Antibody Fv variants against a bacterial URI domain protein

The target, a predicted bacterial endonuclease containing a URI domain: MSWAVYLIKCADNTFYTGVTTDIERRVNEHNTDDKKGAKYTRARRPVALVWSEEHPNRTKACQREYEIKRWPRAKKVELTGGI

The starting Fv: VH: QVQLVQSGAEVKKPGASVKVSCKASGYTFANHHVNWVRQATGQGLEWMGWIFPYNGLTGYAQKFQGRVTMTRNTSISTAYMELSSLRSEDTAVYYCARPGFGSNSYSWGYWGQGTTVTVSS VL: QSVLTQPPSVSAAPGQKVTISCSGSSSIIGRDYVSWYQQLPGTAPKLLIYDNDERPSGIPDRFSGSKSGTSATLGITGLQTGDEADYYCGTHDPNPGNPAVFGGGTKLTVL

Folding the sequences together gives this model.
């Protein structure tokens, strides 16, 4: 089982970073599930996947998630190819 | 298990185009960038660009801007790289690759077998 | 014209250890993670090391990586004849237009 760090782009062009073992399920939860999603993304639907990274365990993924969350917007835009 | 299987070798004349395919299996194709890299005989690796299959967005190396087009068909989990206006200098093995584990997308853990493209008159 | 410099060749006897260096600027190697690839004759590159010193599953621990300052090093111990290959370092270049860069490669001969 691998862990993924993912970046989703919200309808207001802001980003949300998270970790999961199942990107497809998690993105669907953000878009459709008021209980399992996140307050931030619920208010900013629809959201779309723009980046993922695989890591061998939860600890590595969570460390990387924390690092990315603290990045300025411009650096997050670079992950999507500068777009 | 992740696999990337590429289309077969091509022989082209100068001025033609070539389109190489890369069929993915063993993972959710839409979720991971596909990179294209080439290698001329006896030379090093040269990055050409990436496509993100989820949304079809691309980024191309400046050297190939205007000559390369990367596309995908998510229903058959296949990425494509098309290079136009071929020259003899484009003779190379062309690889598709996908990131493995890591903190950046330039550590490619999964590679296609390569597609030899020969450009000769 | 590679921004990453590797020795063009190295050699050693079976059972010995070698190191392969990869040198760049502080703006490249000093700022981002380094990967290493093995390319056996006639095959695609294979990732040996990611994130400077991590091994993918299936890579034996006689392969190791490290990074210090503007230099990265691949170490191979217990050399085997099957280790004869070209070895490339790679990293992210923060300058626009060149996001993925590779060293020129090092040919390892096991004598």

The site centred on the target's Leu49 to His55 strand, flanked by helix residues including Ile23, Glu24, Lys60, Arg64 and Glu78, and by the C-terminal tail. Below, antibody residues carry HC (heavy chain) or LC (light chain), and unprefixed residues are the target's. Numbering runs sequentially along each chain rather than following an antibody scheme. All structures and binding effects here were computed, and none was measured.

1. The first candidate combined HC Ala30 to Thr, HC Gly102 to Leu and HC Asn104 to Arg, and its predicted affinity was far lower than the start's. In CDR-H3, HC Gly102 had formed a backbone-to-backbone hydrogen bond with Glu54. A side chain there may have obstructed that close approach, but the complex could not be modelled reliably, leaving the cause uncertain.

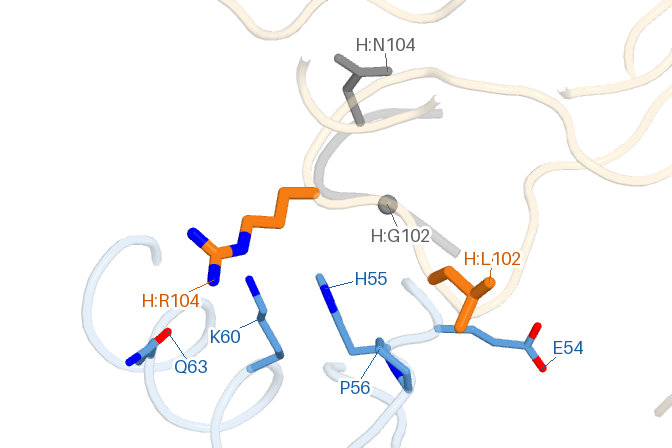
HC Gly102 to Leu and HC Asn104 to Arg overlaid on the earlier pose near Glu54, His55 and Lys60, with old side chains gray, new ones orange and target residues blue. Each close-up shows one of several predicted models, with close polar atoms joined by dashes; a bond that most other predictions lack is treated as absent in the text.

2. HC Asn31 to Val, in CDR-H1, raised predicted affinity and became the current lead. Both residues rested against Ile23 and Leu49 and hydrogen-bonded to Ser52 through the backbone. With the partners unchanged, valine probably just suited that aliphatic patch better than a polar amide did.

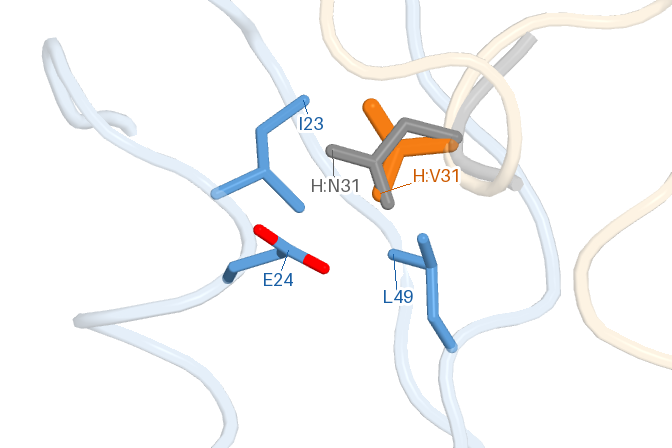
HC Asn31 to Val beside Ile23, Glu24 and Leu49.

3. With HC Gly102 to His and HC Ser103 to Tyr, predicted affinity was far lower than the current lead's. The original pair had made backbone hydrogen bonds to Glu54 and Arg64. No dependable pose emerged, so crowding by the two rings was only a plausible explanation.

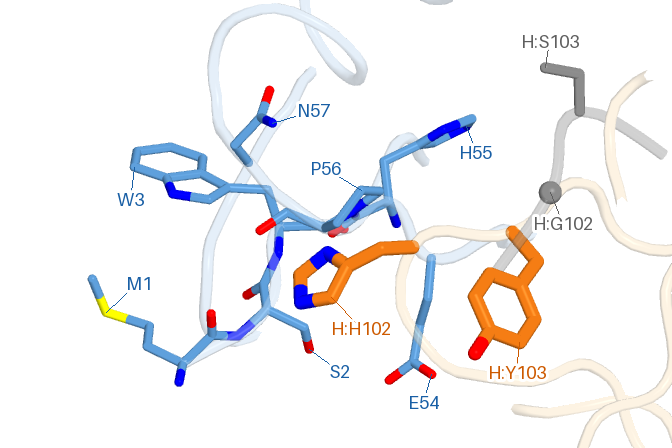
HC Gly102 to His and HC Ser103 to Tyr overlaid on the earlier pose near Trp3, Glu54 and Pro56.

4. HC Val34 to Met plus HC Leu57 to Asn gave higher predicted affinity, and both were kept. HC position 34 had no stable target contact either way, while the CDR-H2 asparagine lay against Ile83 as the leucine had. Elsewhere, HC Ser105 went from touching Trp51 to hydrogen-bonding with it. These small shifts did not reveal which replacement helped.

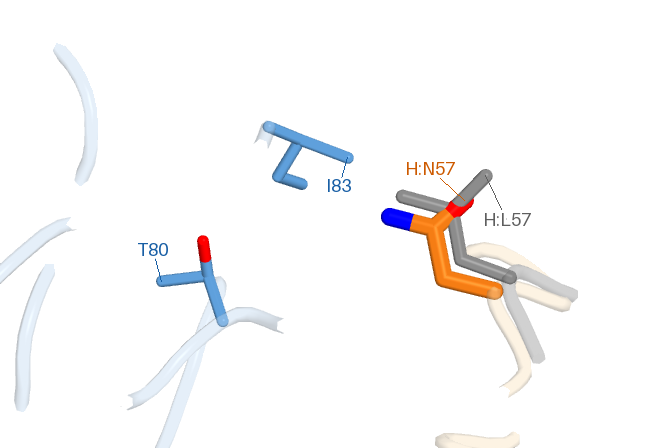
HC Leu57 to Asn near Thr80 and Ile83.

5. The next candidate carried HC His32 to Phe, HC Phe101 to Pro and LC Ile28 to Asn; predicted affinity was higher, making it the current lead. The new phenylalanine lay along Ser52, Glu53 and Glu54, where histidine had covered only Glu54. Proline gave up most of the old ring's contact with Ser2 and Glu54 through Pro56, but HC Tyr110 now met Glu54 and hydrogen-bonded to it. LC Asn28 stayed off the target, and HC Asn57 left Ile83. Better coverage of the strand may have outweighed the losses.

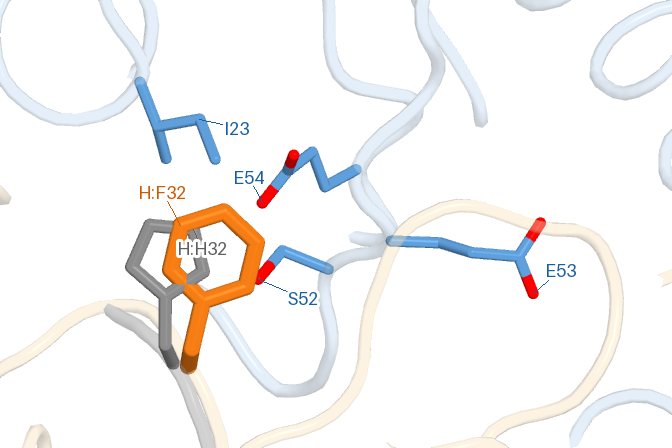
HC His32 to Phe with Ile23, Ser52, Glu53 and Glu54.

6. HC Val31 to Tyr lowered predicted affinity. Tyrosine retained valine's contacts and also reached Glu24, while HC Thr28 lost its own contact with that glutamate. Since valine had also beaten asparagine, this spot appeared to prefer a side chain both compact and nonpolar.

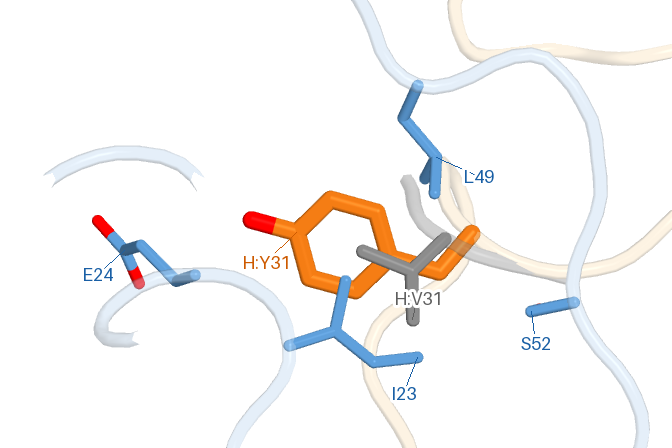
HC Val31 to Tyr among Ile23, Glu24, Leu49 and Ser52.

7. Pairing LC Arg31 to Phe with LC His92 to Asp made predicted affinity much lower. The CDR-L1 arginine had formed a salt bridge with Glu78, despite sitting near the positive Lys75, whereas phenylalanine merely leaned on Lys75. In CDR-L3, aspartate lost histidine's marginal contact with Glu78. A more negative surface probably suited that glutamate poorly.

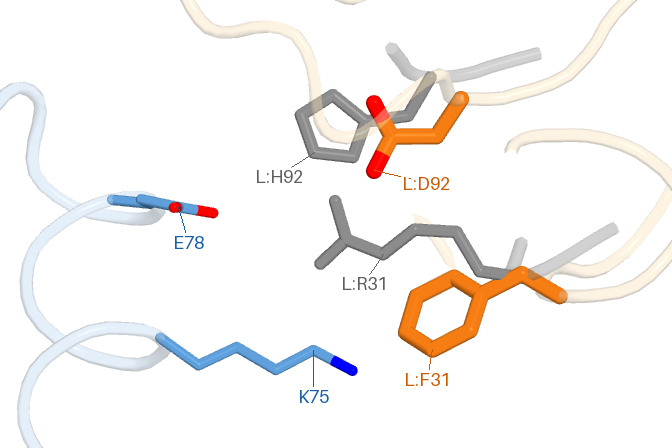
LC Arg31 to Phe and LC His92 to Asp near Lys75 and Glu78.

8. For HC Phe32 to Ile, LC Arg31 to Lys and LC Tyr50 to Asn together, predicted affinity was lower. Isoleucine reached only Glu54, lysine failed to keep the Glu78 salt bridge despite its charge, and the framework asparagine lost a faint contact with Pro56. HC Ser103 also left Arg64. Any of these losses could have contributed, and new contacts with Leu79 evidently did not compensate.

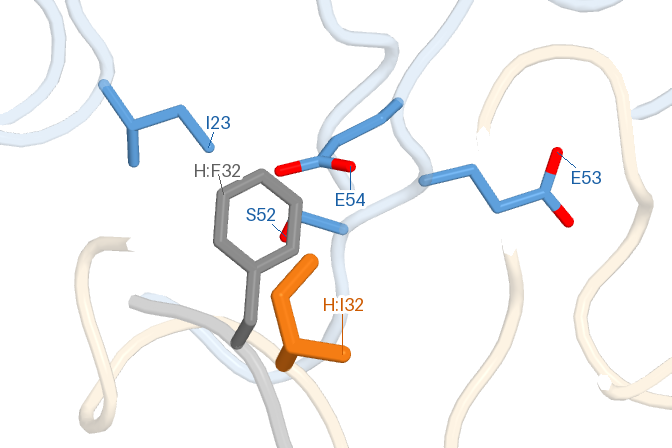
HC Phe32 to Ile beside Ser52, Glu53 and Glu54.

9. HC Val31 to Phe, HC Phe32 to His and LC Arg31 to Lys produced a far lower predicted affinity. Like tyrosine before it, HC Phe31 reached Glu24 while HC Thr28 lost it. Histidine only grazed Ser52, and the Glu78 salt bridge disappeared again, so the damage was possibly spread across both chains.

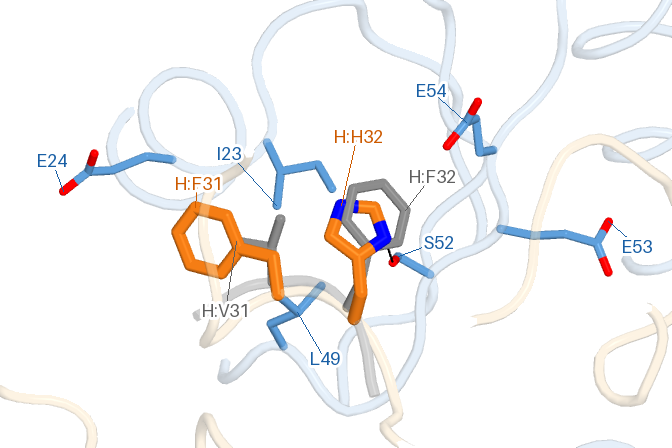
HC Val31 to Phe and HC Phe32 to His with Ile23, Glu24, Leu49 and Ser52.

10. A candidate with HC Val31 to Ser, HC Tyr54 to Val and HC Arg98 to Asn came out far lower in predicted affinity. Serine kept the backbone bond to Ser52 but lost Leu49, which the shortened CDR-H2 side chain now scarcely reached. Asparagine could not replace arginine's salt bridge with Glu54. Both hydrophobic cover and charge pairing had been stripped back.

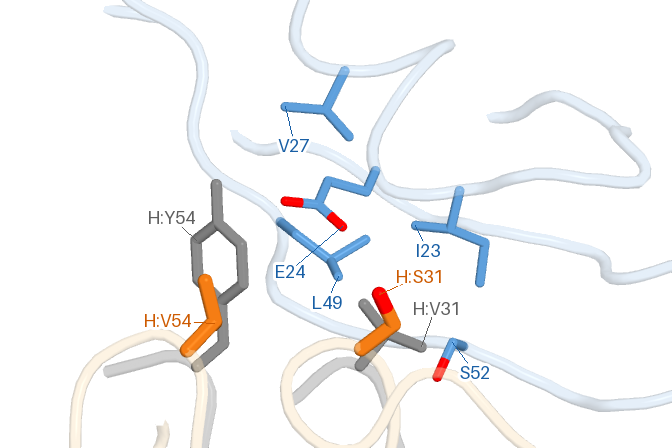
HC Val31 to Ser and HC Tyr54 to Val around Ile23, Val27 and Leu49.

11. HC Ser103 to Arg left predicted affinity about the same and was not carried forward. The backbone bond and packing with Arg64 survived. Arginine added a salt bridge to Glu67 but brought its charge close to Arg64, so attraction and repulsion may have cancelled.

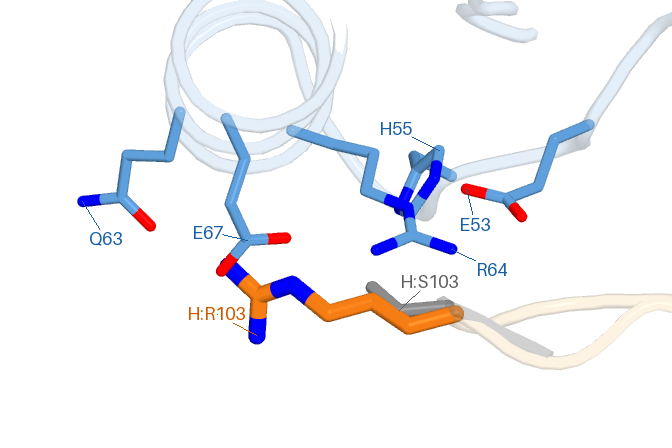
HC Ser103 to Arg near Gln63, Arg64 and Glu67.

12. After HC Thr28 to Ser, HC His33 to Met and HC Tyr110 to His, predicted affinity was much lower. Serine traded packing against Glu24 for a hydrogen bond, and methionine lost the contact with Trp51. HC His110 still hydrogen-bonded to Glu54 but no longer lay against it. The lost packing seemed to matter, although no single replacement could be blamed.

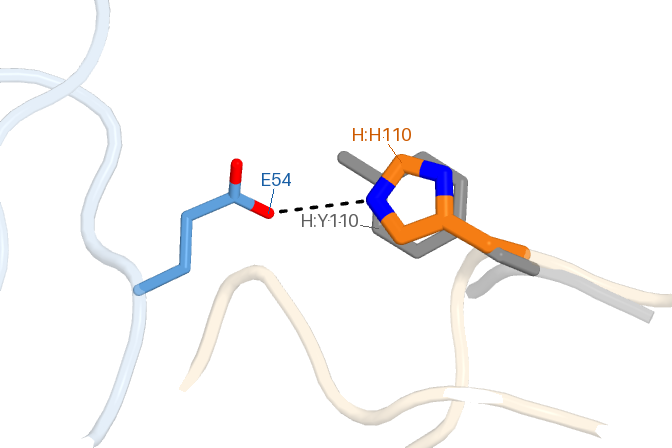
HC Tyr110 to His beside Glu54.

13. Combining HC Tyr54 to Phe, HC Asn55 to Gly and HC Tyr110 to Trp sharply lowered predicted affinity. Phenylalanine kept Leu49 and added Ala48, while glycine shed only slight contacts with Leu49 and Ile83. Tryptophan lost the hydrogen bond and most of the packing at Glu54, a likely cost, though glycine might also have loosened CDR-H2.

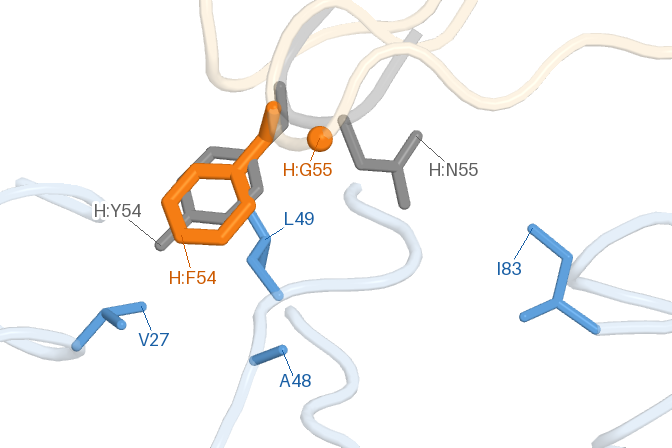
HC Tyr54 to Phe and HC Asn55 to Gly near Ala48, Leu49 and Ile83.

14. HC Pro101 to Phe with LC Arg31 to Lys gave lower predicted affinity. The restored ring regained Ser2, Glu54, His55 and Pro56, but HC Tyr110 came off Glu54, mirroring candidate 5 and suggesting that the two rings competed. Lysine again missed Glu78, so proline's own contribution remained unresolved.

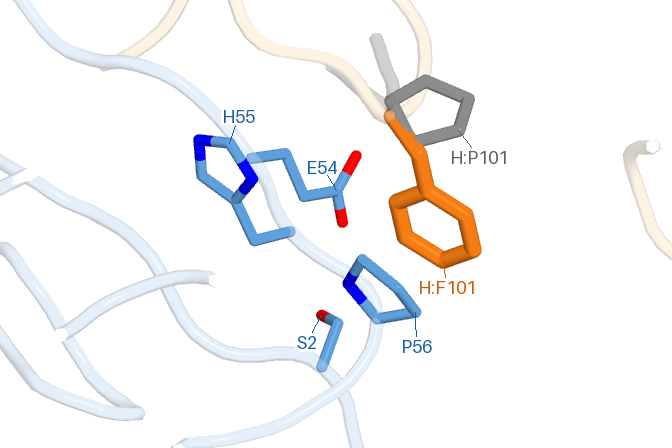
HC Pro101 to Phe with Ser2, Glu54, His55 and Pro56.

15. The single replacement HC Arg98 to Tyr, at the base of CDR-H3, lowered predicted affinity. A hydrogen bond took the place of the salt bridge to Glu54, and both HC Gly102 and HC Tyr110 lost their hydrogen bonds to that residue. Arginine probably helped organise the loop around the glutamate as well as balancing its charge.

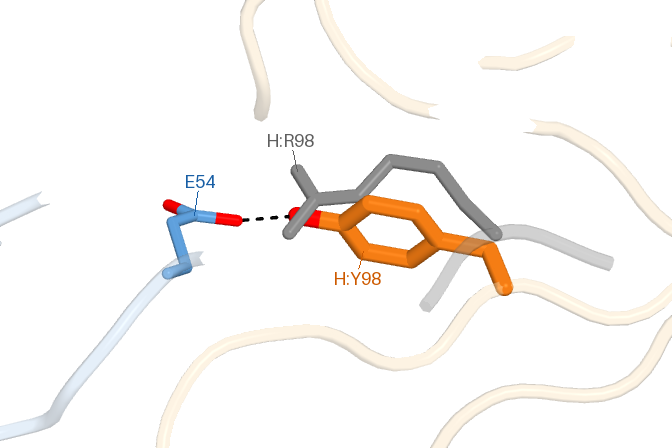
HC Arg98 to Tyr next to Glu54.

16. With HC Gly100 to Asn and LC His92 to Asn, predicted affinity fell far below the current lead's. Old and new residues alike only brushed Glu54 and Glu78, respectively, so their direct contacts explained little. HC Ser103 did lose its hold on Arg64, perhaps because replacing glycine altered the shape of CDR-H3.

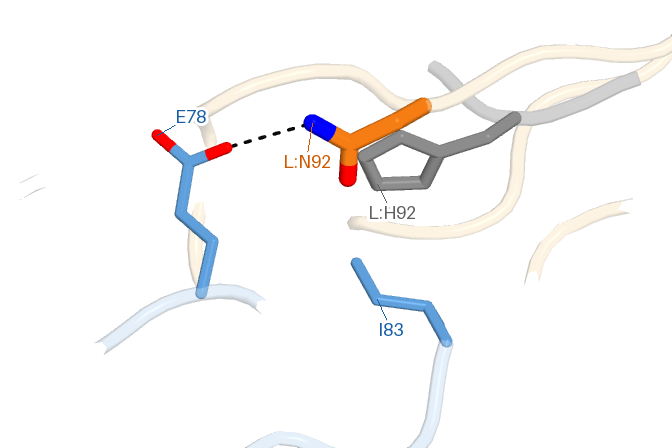
LC His92 to Asn near Glu78 and Ile83.

17. HC Trp50 to Asp and HC Phe52 to Asp yielded a much lower predicted affinity. These CDR-H2 rings had covered Thr80 and Gly81, and Leu49 and Val50, respectively. The Fv adopted a different pose, with HC Asp50 making no lasting contact and HC Asp52 near the like-charged Glu67. Small carboxylates were presumably poor substitutes for broad nonpolar surfaces.

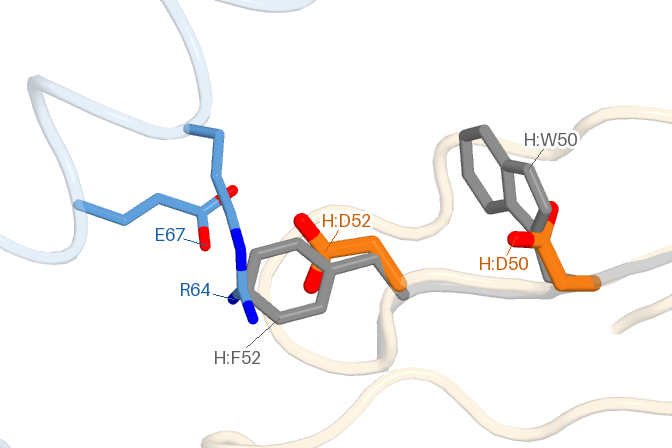
HC Trp50 to Asp and HC Phe52 to Asp with Arg64 and Glu67, the old binder overlaid on the new pose.

18. HC Phe52 to Trp, HC Gly102 to Tyr and HC Asn104 to Tyr sent predicted affinity far lower. Tryptophan added Trp51 to the existing contacts, and HC Tyr104 settled against Arg64. However, the backbone bonds from HC positions 102 and 103 vanished, as did the HC Tyr110 bond to Glu54. Extra aromatic contact apparently could not repay that loss.

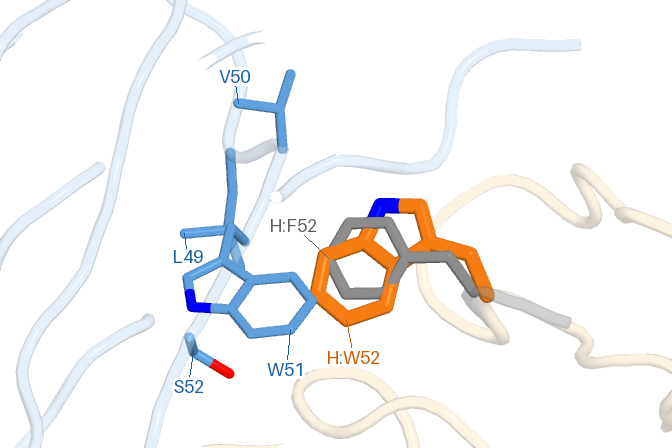
HC Phe52 to Trp along Leu49, Val50, Trp51 and Ser52.

Candidate 5 was the best overall, with far higher predicted affinity than the start. It carried HC Asn31 to Val, HC His32 to Phe, HC Val34 to Met, HC Leu57 to Asn, HC Phe101 to Pro and LC Ile28 to Asn, and its interface was modelled with confidence.

Its sequence: VH: QVQLVQSGAEVKKPGASVKVSCKASGYTFAVFHMNWVRQATGQGLEWMGWIFPYNGNTGYAQKFQGRVTMTRNTSISTAYMELSSLRSEDTAVYYCARPGPGSNSYSWGYWGQGTTVTVSS VL: QSVLTQPPSVSAAPGQKVTISCSGSSSNIGRDYVSWYQQLPGTAPKLLIYDNDERPSGIPDRFSGSKSGTSATLGITGLQTGDEADYYCGTHDPNPGNPAVFGGGTKLTVL

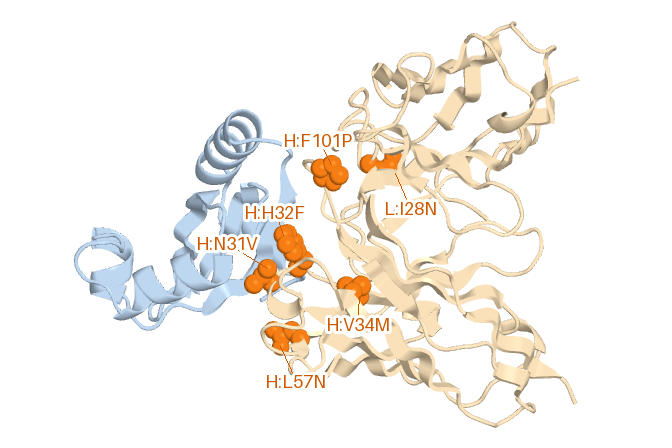
The whole final complex, with the target pale blue, the binder pale orange and side chains differing from the start as orange spheres.

The predictions favored a binder that covered the target's strand with nonpolar and aromatic side chains: a compact valine at HC position 31 against Ile23 and Leu49, phenylalanine at HC position 32 along Ser52 to Glu54, and rings at HC positions 33, 50, 52 and 54 over Leu49 to Trp51 and the tail. Glu54 was best served by a salt bridge from HC Arg98, backbone pairing with HC Gly102 and a hydrogen bond from HC Tyr110. Around the edge, HC Ser103 held Arg64 through its backbone, LC Arg31 paired with Glu78, and LC Glu54 with Lys60.

Single replacements supported the preferences at HC positions 31 and 98 and showed that HC position 103 tolerated arginine; the rest was inferred from combined changes or contacts alone. The predictions disfavored bulky rings at HC position 31, acids in place of the CDR-H2 aromatics, and candidates that replaced HC Gly100, HC Gly102, HC Tyr110 or LC Arg31. Added contacts were not worth disturbing the hydrogen bonds around the target's Glu54.